Biochemist: The target is a cupin domain-containing protein from Nakamurella.

Target sequence: MGRRKCPPGAPGSPCRCPQRHGADRVIDGGFTDGPYALAAALGLEPLPGEGGLYRRTFVGVNCSAIFFMVIGDDFSALHRLPASELYVYQAGAPLDLLLIDNDGPRVLVLGPDPSVGHHLQIEVPPHCWQGSSSLGEWTLVTTVVSPEFKWEMLELGDRKKMIGAYPEAAARITELTRV

Starting nanobody, numbered sequentially: QVQLQESGGGLVQAGGSLRLSCAASGNTRGIIAMGWYRQAPGKERELVASIRGYSRTNYADSVKGRFTISRDNAKNTVYLQMNSLKPEDTAVYYCAAEFPARYDDDEDGVGIPIYWGQGTQVTVSS

Structure prediction before any mutation:
């Protein structure tokens, strides 16, 4: 049982569920209370350095996993790990993921609709730069890092150095770095 | 597979304003960003402004505070409002649409596919 509880309210009332809207579709997969309510329900906290909100959900023998969420103008700053990271789409708007490796920069989209080029999951190899932002108001993903994530693994990208190395992605690197 | 049609260019006096429009048609559902680039004679094409998703904007330093990019999703149209125009803004302005790389079909060196319009001339007289 997770730490999710019914919102405070009338004693003895059943858990509040999002109202069903017969004429209005629920675009965010049933989460109508907005992204900060969802983040609170999942117990997410700010991710130091990288940005976004996260909670570690699993630690196994060979991997670890988190929920990761970006809201509004927040983003996952460009970083790299000496480990593989698998992104799995969960909810919200698609995630706009910049990857940079030996072949140069690529943009992939993690999202729910393969027919328009979204990926339901994306693997980021070791030493590949990665940064991301939502294409809408918020995105929730699961990520799995193998081997288990340790804070010492995280290398944040320097804006000036990365633009110098990858000038063709200068605009996106600027958007996905903090100075 | 996507078509981009620019409009709104022309001749204007320094200090004046113009509004460029770019309508996208065809295969538009995969577009992740749209924007404006410009190319003056003898110079390389440079980013002027872009909008990614519905809210993330980026501007060249030379146009910040004078130019505003916006998007009408219902019309698949992006706009560039250009105020306080200077002779240095004279260029051909190109609309651009960015698509993601395909997961299973990406080619070496094709990381950020960009599709271009035909361009519209903006001339700012002194």
């Amino acid at each position: 049982m997770g730490r999710r509880k019914c919102p405070p309210g009338a004693p003895g009332s059943p858990c509040r569920c999002p109202q069903r809207h017969g004429a209005d579709r629920v675009i965010d997969g049933g989460f109508t209370d907005g992204p900060y309510a969802l983040a609170a329900a999942l117990g997410l906290e700010p991710l130091p350095g990288e940005g976004g909100l996260y909670r570690r959900t699993f630690v196994g023998v060979n991997c670890s996993a988190i929920f990761f969420m970006v809201i509004g103008d927040d983003f996952s700053a460009l970083h790299r790990l000496p480990a593989s990271e698998l992104y799995v789409y969960q909810a919200g708007a698609p995630l706009d993921l910049l990857l940079i490796d030996n072949d140069g920069p690529r943009v992939l989209v993690l999202g729910p609709d393969p027919s328009v080029g979204h990926h339901l999951q994306i693997e980021v190899p070791p030493h590949c730069w990665q940064g991301s932002s939502s294409l809408g108001e918020w995105t929730l993903v699961t990520t799995v890092v193998s081997p288990e994530f340790k804070w010492e693994m995280l290398e944040l990208g320097d804006r000036k150095k990365m633009i110098g190395a990858y000038p063709e992605a200068a605009a996106r690197i600027t958007e996905l770095t903090r100075v | 597979q996507v078509q981009l049609q620019e409009s709104g260019g022309g001749l204007v006096q320094a200090g004046g304003s113009l509004r460029l429009s770019c309508a996208a048609s065809g295969n538009t559902r995969g577009i992740i960003a749209m924007g404006w680039y410009r190319q003056a004679p003898g110079k390389e094409r440079e980013l002027v402004a872009s909008i990614r998703g519905y809210s993330r904007t980026n501007y060249a330093d030379s146009v910040k505070g004078r130019f505003t990019i916006s998007r009408d999703n219902a019309k698949n149209t992006v706009y560039l409002q250009m105020n306080s125009l200077k002779p240095e803004d004279t260029a051909v302005y190109y609309c651009a649409a960015e698509f993601p790389a395909r997961y299973d079909d990406d080619e070496d060196g094709v990381g950020i596919p960009i599709y271009w319009g035909q361009g519209t001339q903006v001339t700012v007289s002194s």

Structural biologist: The structures here are models, so every effect on binding is a prediction rather than a measurement.

Biochemist: Does R52D/D106Y in the nanobody improve predicted binding?

Structural biologist: No, it makes it much worse, and the complex cannot be modelled reliably. R52, in CDR2, forms a salt bridge with the target's D96, so aspartate would put two negative charges together. That is the likelier cause, since the binder's D106 in CDR3 has no steady contact, but the changes are not separated. The starting design remains our template.

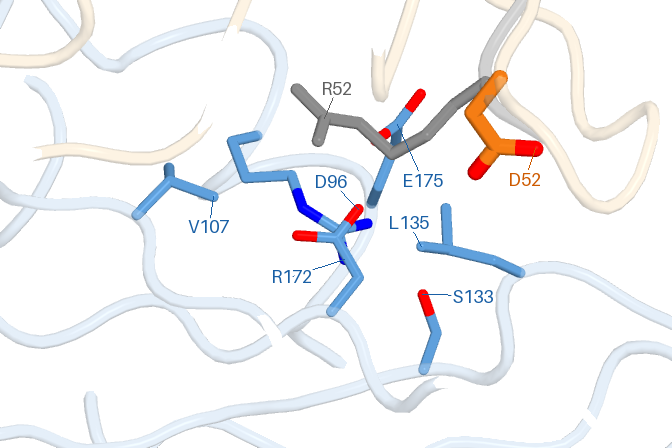
R52D laid onto the template's pose near target D96, R172 and E175, with the old side chain gray, the new one orange and target residues blue. The close-ups each come from a single predicted structure, whose polar contacts are dashed; the description keeps to bonds found in a majority of the models.

Biochemist: Before I put R56K on the order sheet, does it hurt binding?

Structural biologist: Yes, predicted binding suffers. This CDR2 arginine hydrogen-bonds to the target's S133 and the loop backbone at G72, D73 and D74. Lysine keeps only the G72 bond, adding one to G136 and a contact with S134. The binder's Y103 also stops resting against target H119. Charge alone seems insufficient, probably because arginine's broad tip can reach more acceptors at once.

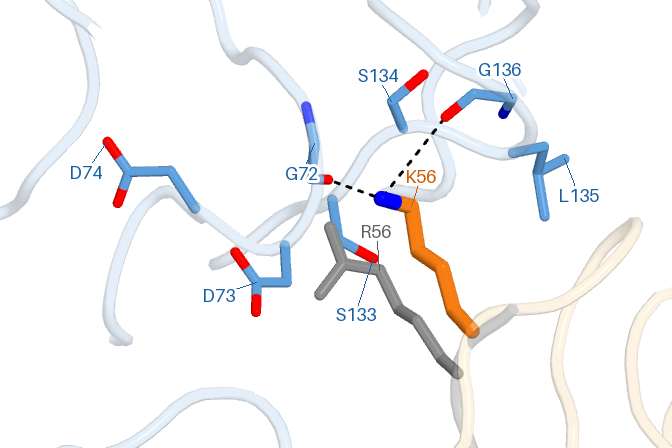
R56K with target G72, D73, D74, S133 and G136.

Biochemist: Which way does Y54I/S55R shift affinity?

Structural biologist: Upward, by prediction. In CDR2, Y54 only grazes the target's L135, and S55 its D73. Now I54 makes a backbone-to-backbone hydrogen bond with L135 and lies against G136 and E137, while R55 meets G72 and forms a salt bridge with E137. A long positive side chain suits these acidic loops, though either change could supply the gain. This becomes the template.

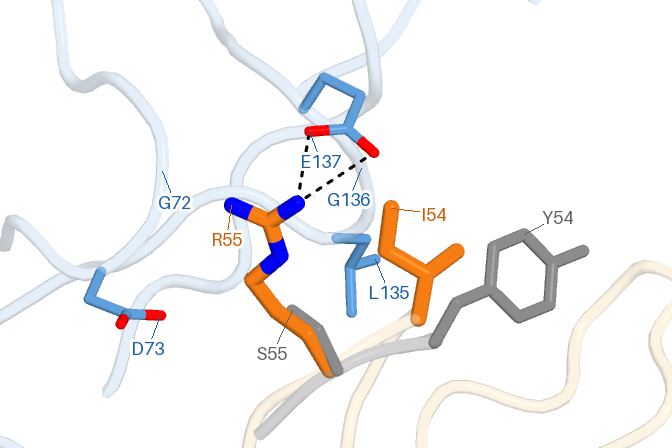
Y54I/S55R with target G72, D73, L135, G136 and E137.

Biochemist: Does G30S/R102G/D108N strengthen or weaken the complex?

Structural biologist: It is predicted to strengthen it. In CDR1, G30 hardly reaches the target's V116, whereas serine hydrogen-bonds to its backbone. Binder positions 102 and 108, in CDR3, have no steady contact before or after. The new bond may explain the gain, but it is not isolated, and the binder's Y103 and I112 lose contacts with target H119 and V107. All three changes join the template.

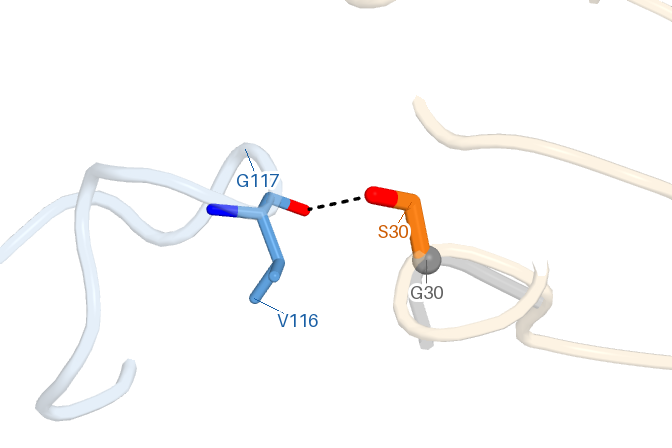
G30S with target V116 and G117.

Biochemist: Does G53I improve binding?

Structural biologist: No, the prediction is far worse, with no dependable binding pose. G53 just brushes the target's L135, so the loss of that contact explains little. My inference is that CDR2 needs glycine's small size or backbone freedom here, next to the bond made by I54.

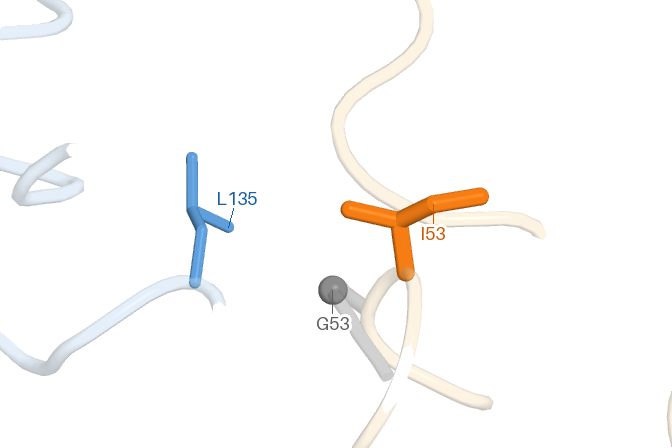
G53I beside target L135.

Biochemist: Before I order R29H/I54W, would it hurt binding?

Structural biologist: Yes, it is expected to. In CDR1, histidine keeps R29's contact with the target's V116 but loses its salt bridge to D113. Tryptophan retains the backbone bond to L135 and adds another hydrogen bond there, yet no longer lies against E137. Either loss could be responsible.

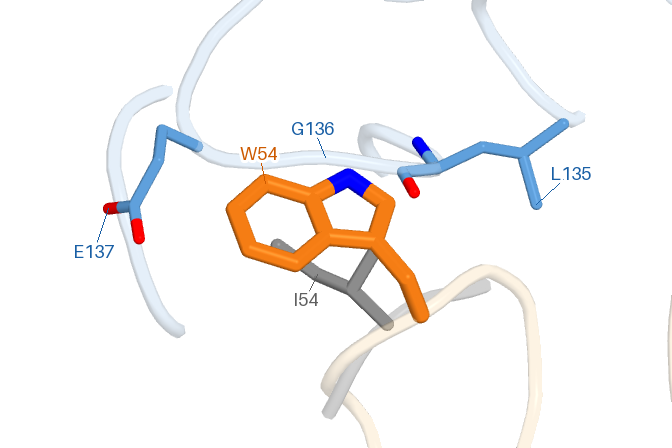
I54W with target L135, G136 and E137.

Biochemist: Predict the direction of affinity for G53V/I54A.

Structural biologist: Downward; it likely drops a long way. Valine, like glycine, only skims the target's L135. Alanine rests against L135 but gives up I54's backbone bond and its contacts with G136 and E137. The binder's I112 regains target V107, which does not compensate. A branched residue at 53 may distort the loop, or alanine may simply be too short.

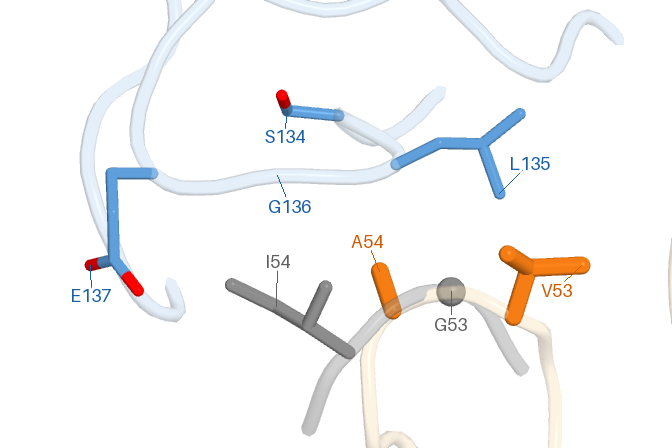
G53V/I54A with target S134, L135, G136 and E137.

Biochemist: Does R52S/I54W/R56W strengthen or weaken the complex?

Structural biologist: It weakens it greatly in the prediction, leaving no trustworthy arrangement. Serine cannot replace R52's salt bridge to target D96, and tryptophan is poorly suited to R56's hydrogen bonds with G72, D74 and S133. I54W appeared earlier with a smaller loss, so I suspect mainly the missing arginines.

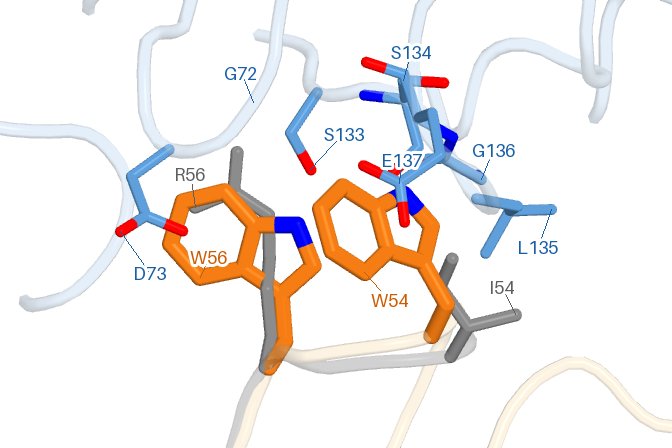
R56W and I54W laid onto the template's pose near target G72, D73, S133, L135 and E137.

Biochemist: Does I54Y/N58Q improve binding?

Structural biologist: No, it is predicted to be roughly neutral. Tyrosine keeps the contacts with target G136 and E137 and hydrogen-bonds to E137, but loses the L135 backbone bond. Also in CDR2, N58 scarcely reaches the target's helix, while the longer glutamine meets A171 and E175 and bonds to A171's backbone. Gains and losses may cancel. The template keeps I54 and N58.

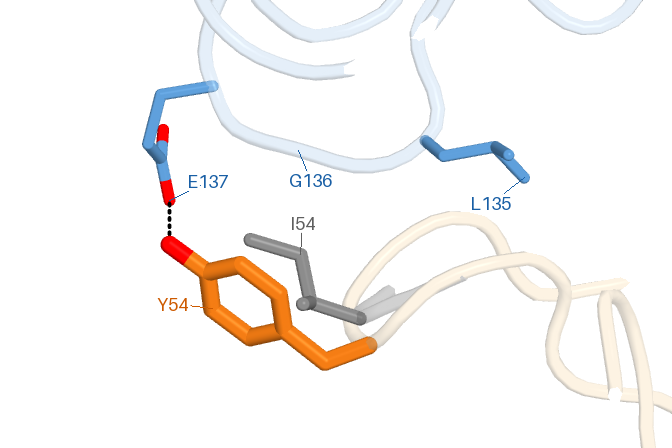
I54Y with target L135, G136 and E137.

Biochemist: If R29Q/I32V/G53Q goes on the order sheet, does binding suffer?

Structural biologist: Yes, severely in the modelling, which finds no convincing pose. Glutamine lacks the charge for R29's bridge to target D113, and valine shortens I32, the CDR1 side chain lying against the target's hydrophobic V107 and L135. Replacing G53 could be enough by itself, judging from G53I, so this says little about the other two.

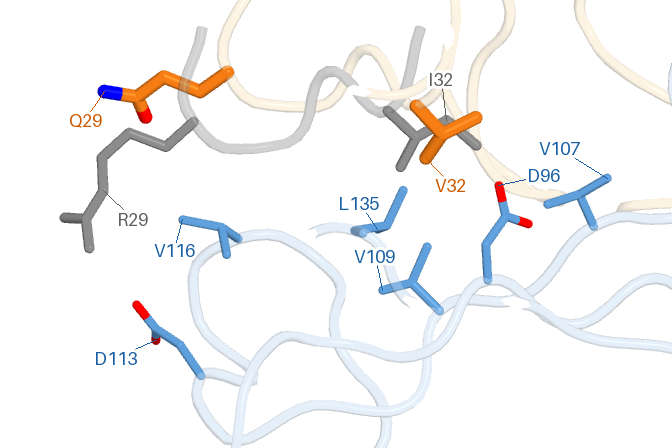
I32V and R29Q with target V107, D113, V116 and L135.

Biochemist: Which way does R52K move affinity?

Structural biologist: Sharply downward, according to the prediction. Lysine still bridges to target D96, but trades arginine's contact with R172 for one with L135, and the nanobody shifts. Its R56 gains salt bridges to D96 and E175, and its P100 meets G117. Meanwhile CDR1 pulls away: R29 and S30 lose V116, and I32 loses V107. Arginine's shape seems to set the docking position, despite the like charge of target R172 nearby.

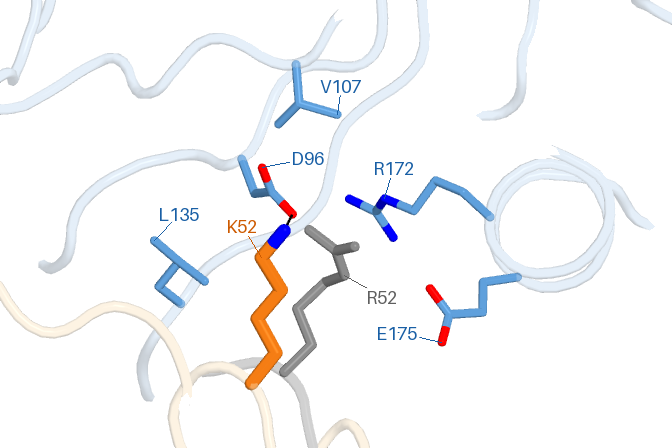
R52K with target D96, V107, L135, R172 and E175.

Biochemist: Does I32L/R52Q strengthen or weaken the complex?

Structural biologist: It is predicted to weaken it badly, and the binding pose is unresolved. Leucine stays hydrophobic but presents a different shape to target V107 and L135. Neutral glutamine cannot form a salt bridge with D96. Since even lysine fares poorly at 52, I suspect that change, though leucine's own effect is unknown.

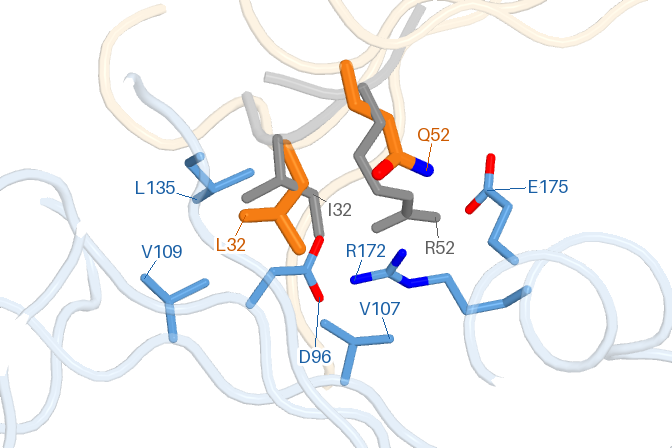
I32L/R52Q laid onto the template's pose near target D96, V107, L135 and R172.

Biochemist: Does R29L/G53I/R55P improve binding?

Structural biologist: No, predicted binding is far worse, with no reliable placement. In the current template, R29 bridges to target D113, and R55 to both D73 and E137. Leucine and proline remove those charges, and proline also restricts the backbone. However, G53I is very damaging alone, so their cost cannot be read from this design.

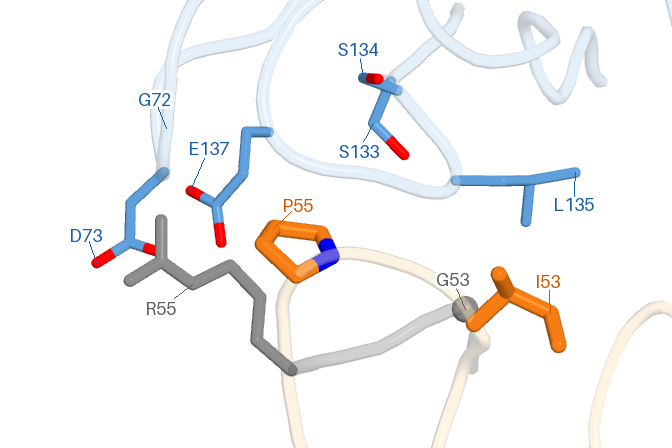
R55P and G53I laid onto the template's pose near target G72, D73, L135 and E137.

Biochemist: Before I order G53K/R56L/E98V, does it hurt binding?

Structural biologist: Yes, the expected loss is large, and the models settle on no clear complex. Lysine adds bulk at 53, and leucine's side chain cannot make R56's hydrogen bonds to the target's G72, D74 and S133. E98, in CDR3, has only a glancing contact with target V107. The CDR2 changes look more suspect, given the earlier results at both positions.

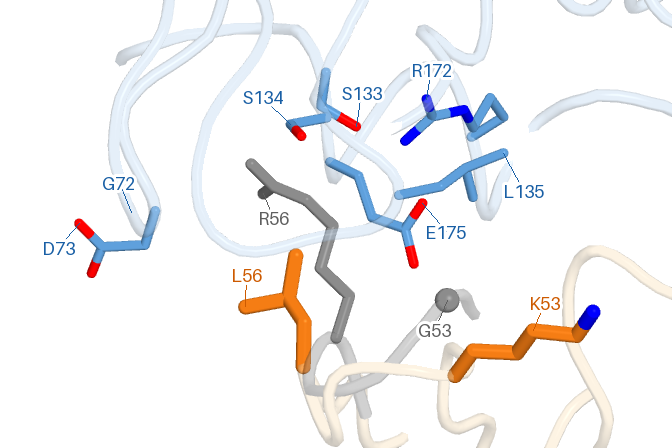
R56L and G53K laid onto the template's pose near target G72, D73, S133 and L135.

Biochemist: What direction do you predict for G111R?

Structural biologist: Upward; affinity likely rises. This CDR3 glycine only brushes the target's R106. Arginine forms a salt bridge with target D101, hydrogen-bonds to the backbone of D103, G104 and P105, and lies against D103 and R106. The acidic loop and its backbone oxygens apparently outweigh the like charge of R106. The change is carried forward.

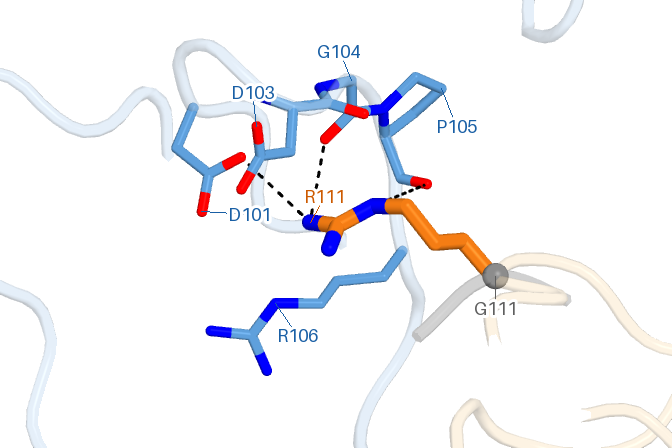
G111R with target D101, D103, G104, P105 and R106.

Biochemist: Which design is best overall?

Structural biologist: That one, which carries G30S/Y54I/S55R/R102G/D108N/G111R. Its predicted binding is far better than the starting nanobody's, and its interface is modelled with confidence.

Final sequence: QVQLQESGGGLVQAGGSLRLSCAASGNTRSIIAMGWYRQAPGKERELVASIRGIRRTNYADSVKGRFTISRDNAKNTVYLQMNSLKPEDTAVYYCAAEFPAGYDDDENGVRIPIYWGQGTQVTVSS

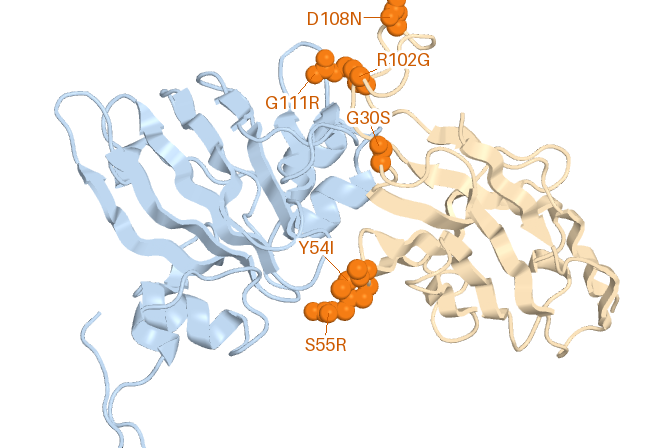
The final complex, with the target pale blue, the binder pale orange and side chains that differ from the start as orange spheres.

Biochemist: So what does this target want from a binder?

Structural biologist: The predictions favor arginines facing its acidic residues and exposed backbone. Binder R52 pairs with target D96 and, in the final model, E175. R56 bonds to G72 and S133, and R111 engages the loop from D101 to P105. Those three are supported by single changes, while R55, which pairs with E137, arrives with a second change.

Around them, the models favor glycine at binder position 53 and a substantial side chain at 54, such as isoleucine, against target G136 and E137. Binder I32 and P100 cover the hydrophobic V107, L135 and V109, and A101 pairs with the backbone of V107. Binder S30 offers a small hydrogen-bond donor to V116, which R29 also touches, although R29's bridge to D113 is absent from the final model.

The predictions argue against replacing G53, R52 or R56. At the two arginines, even lysine, which keeps the charge, is expected to weaken binding.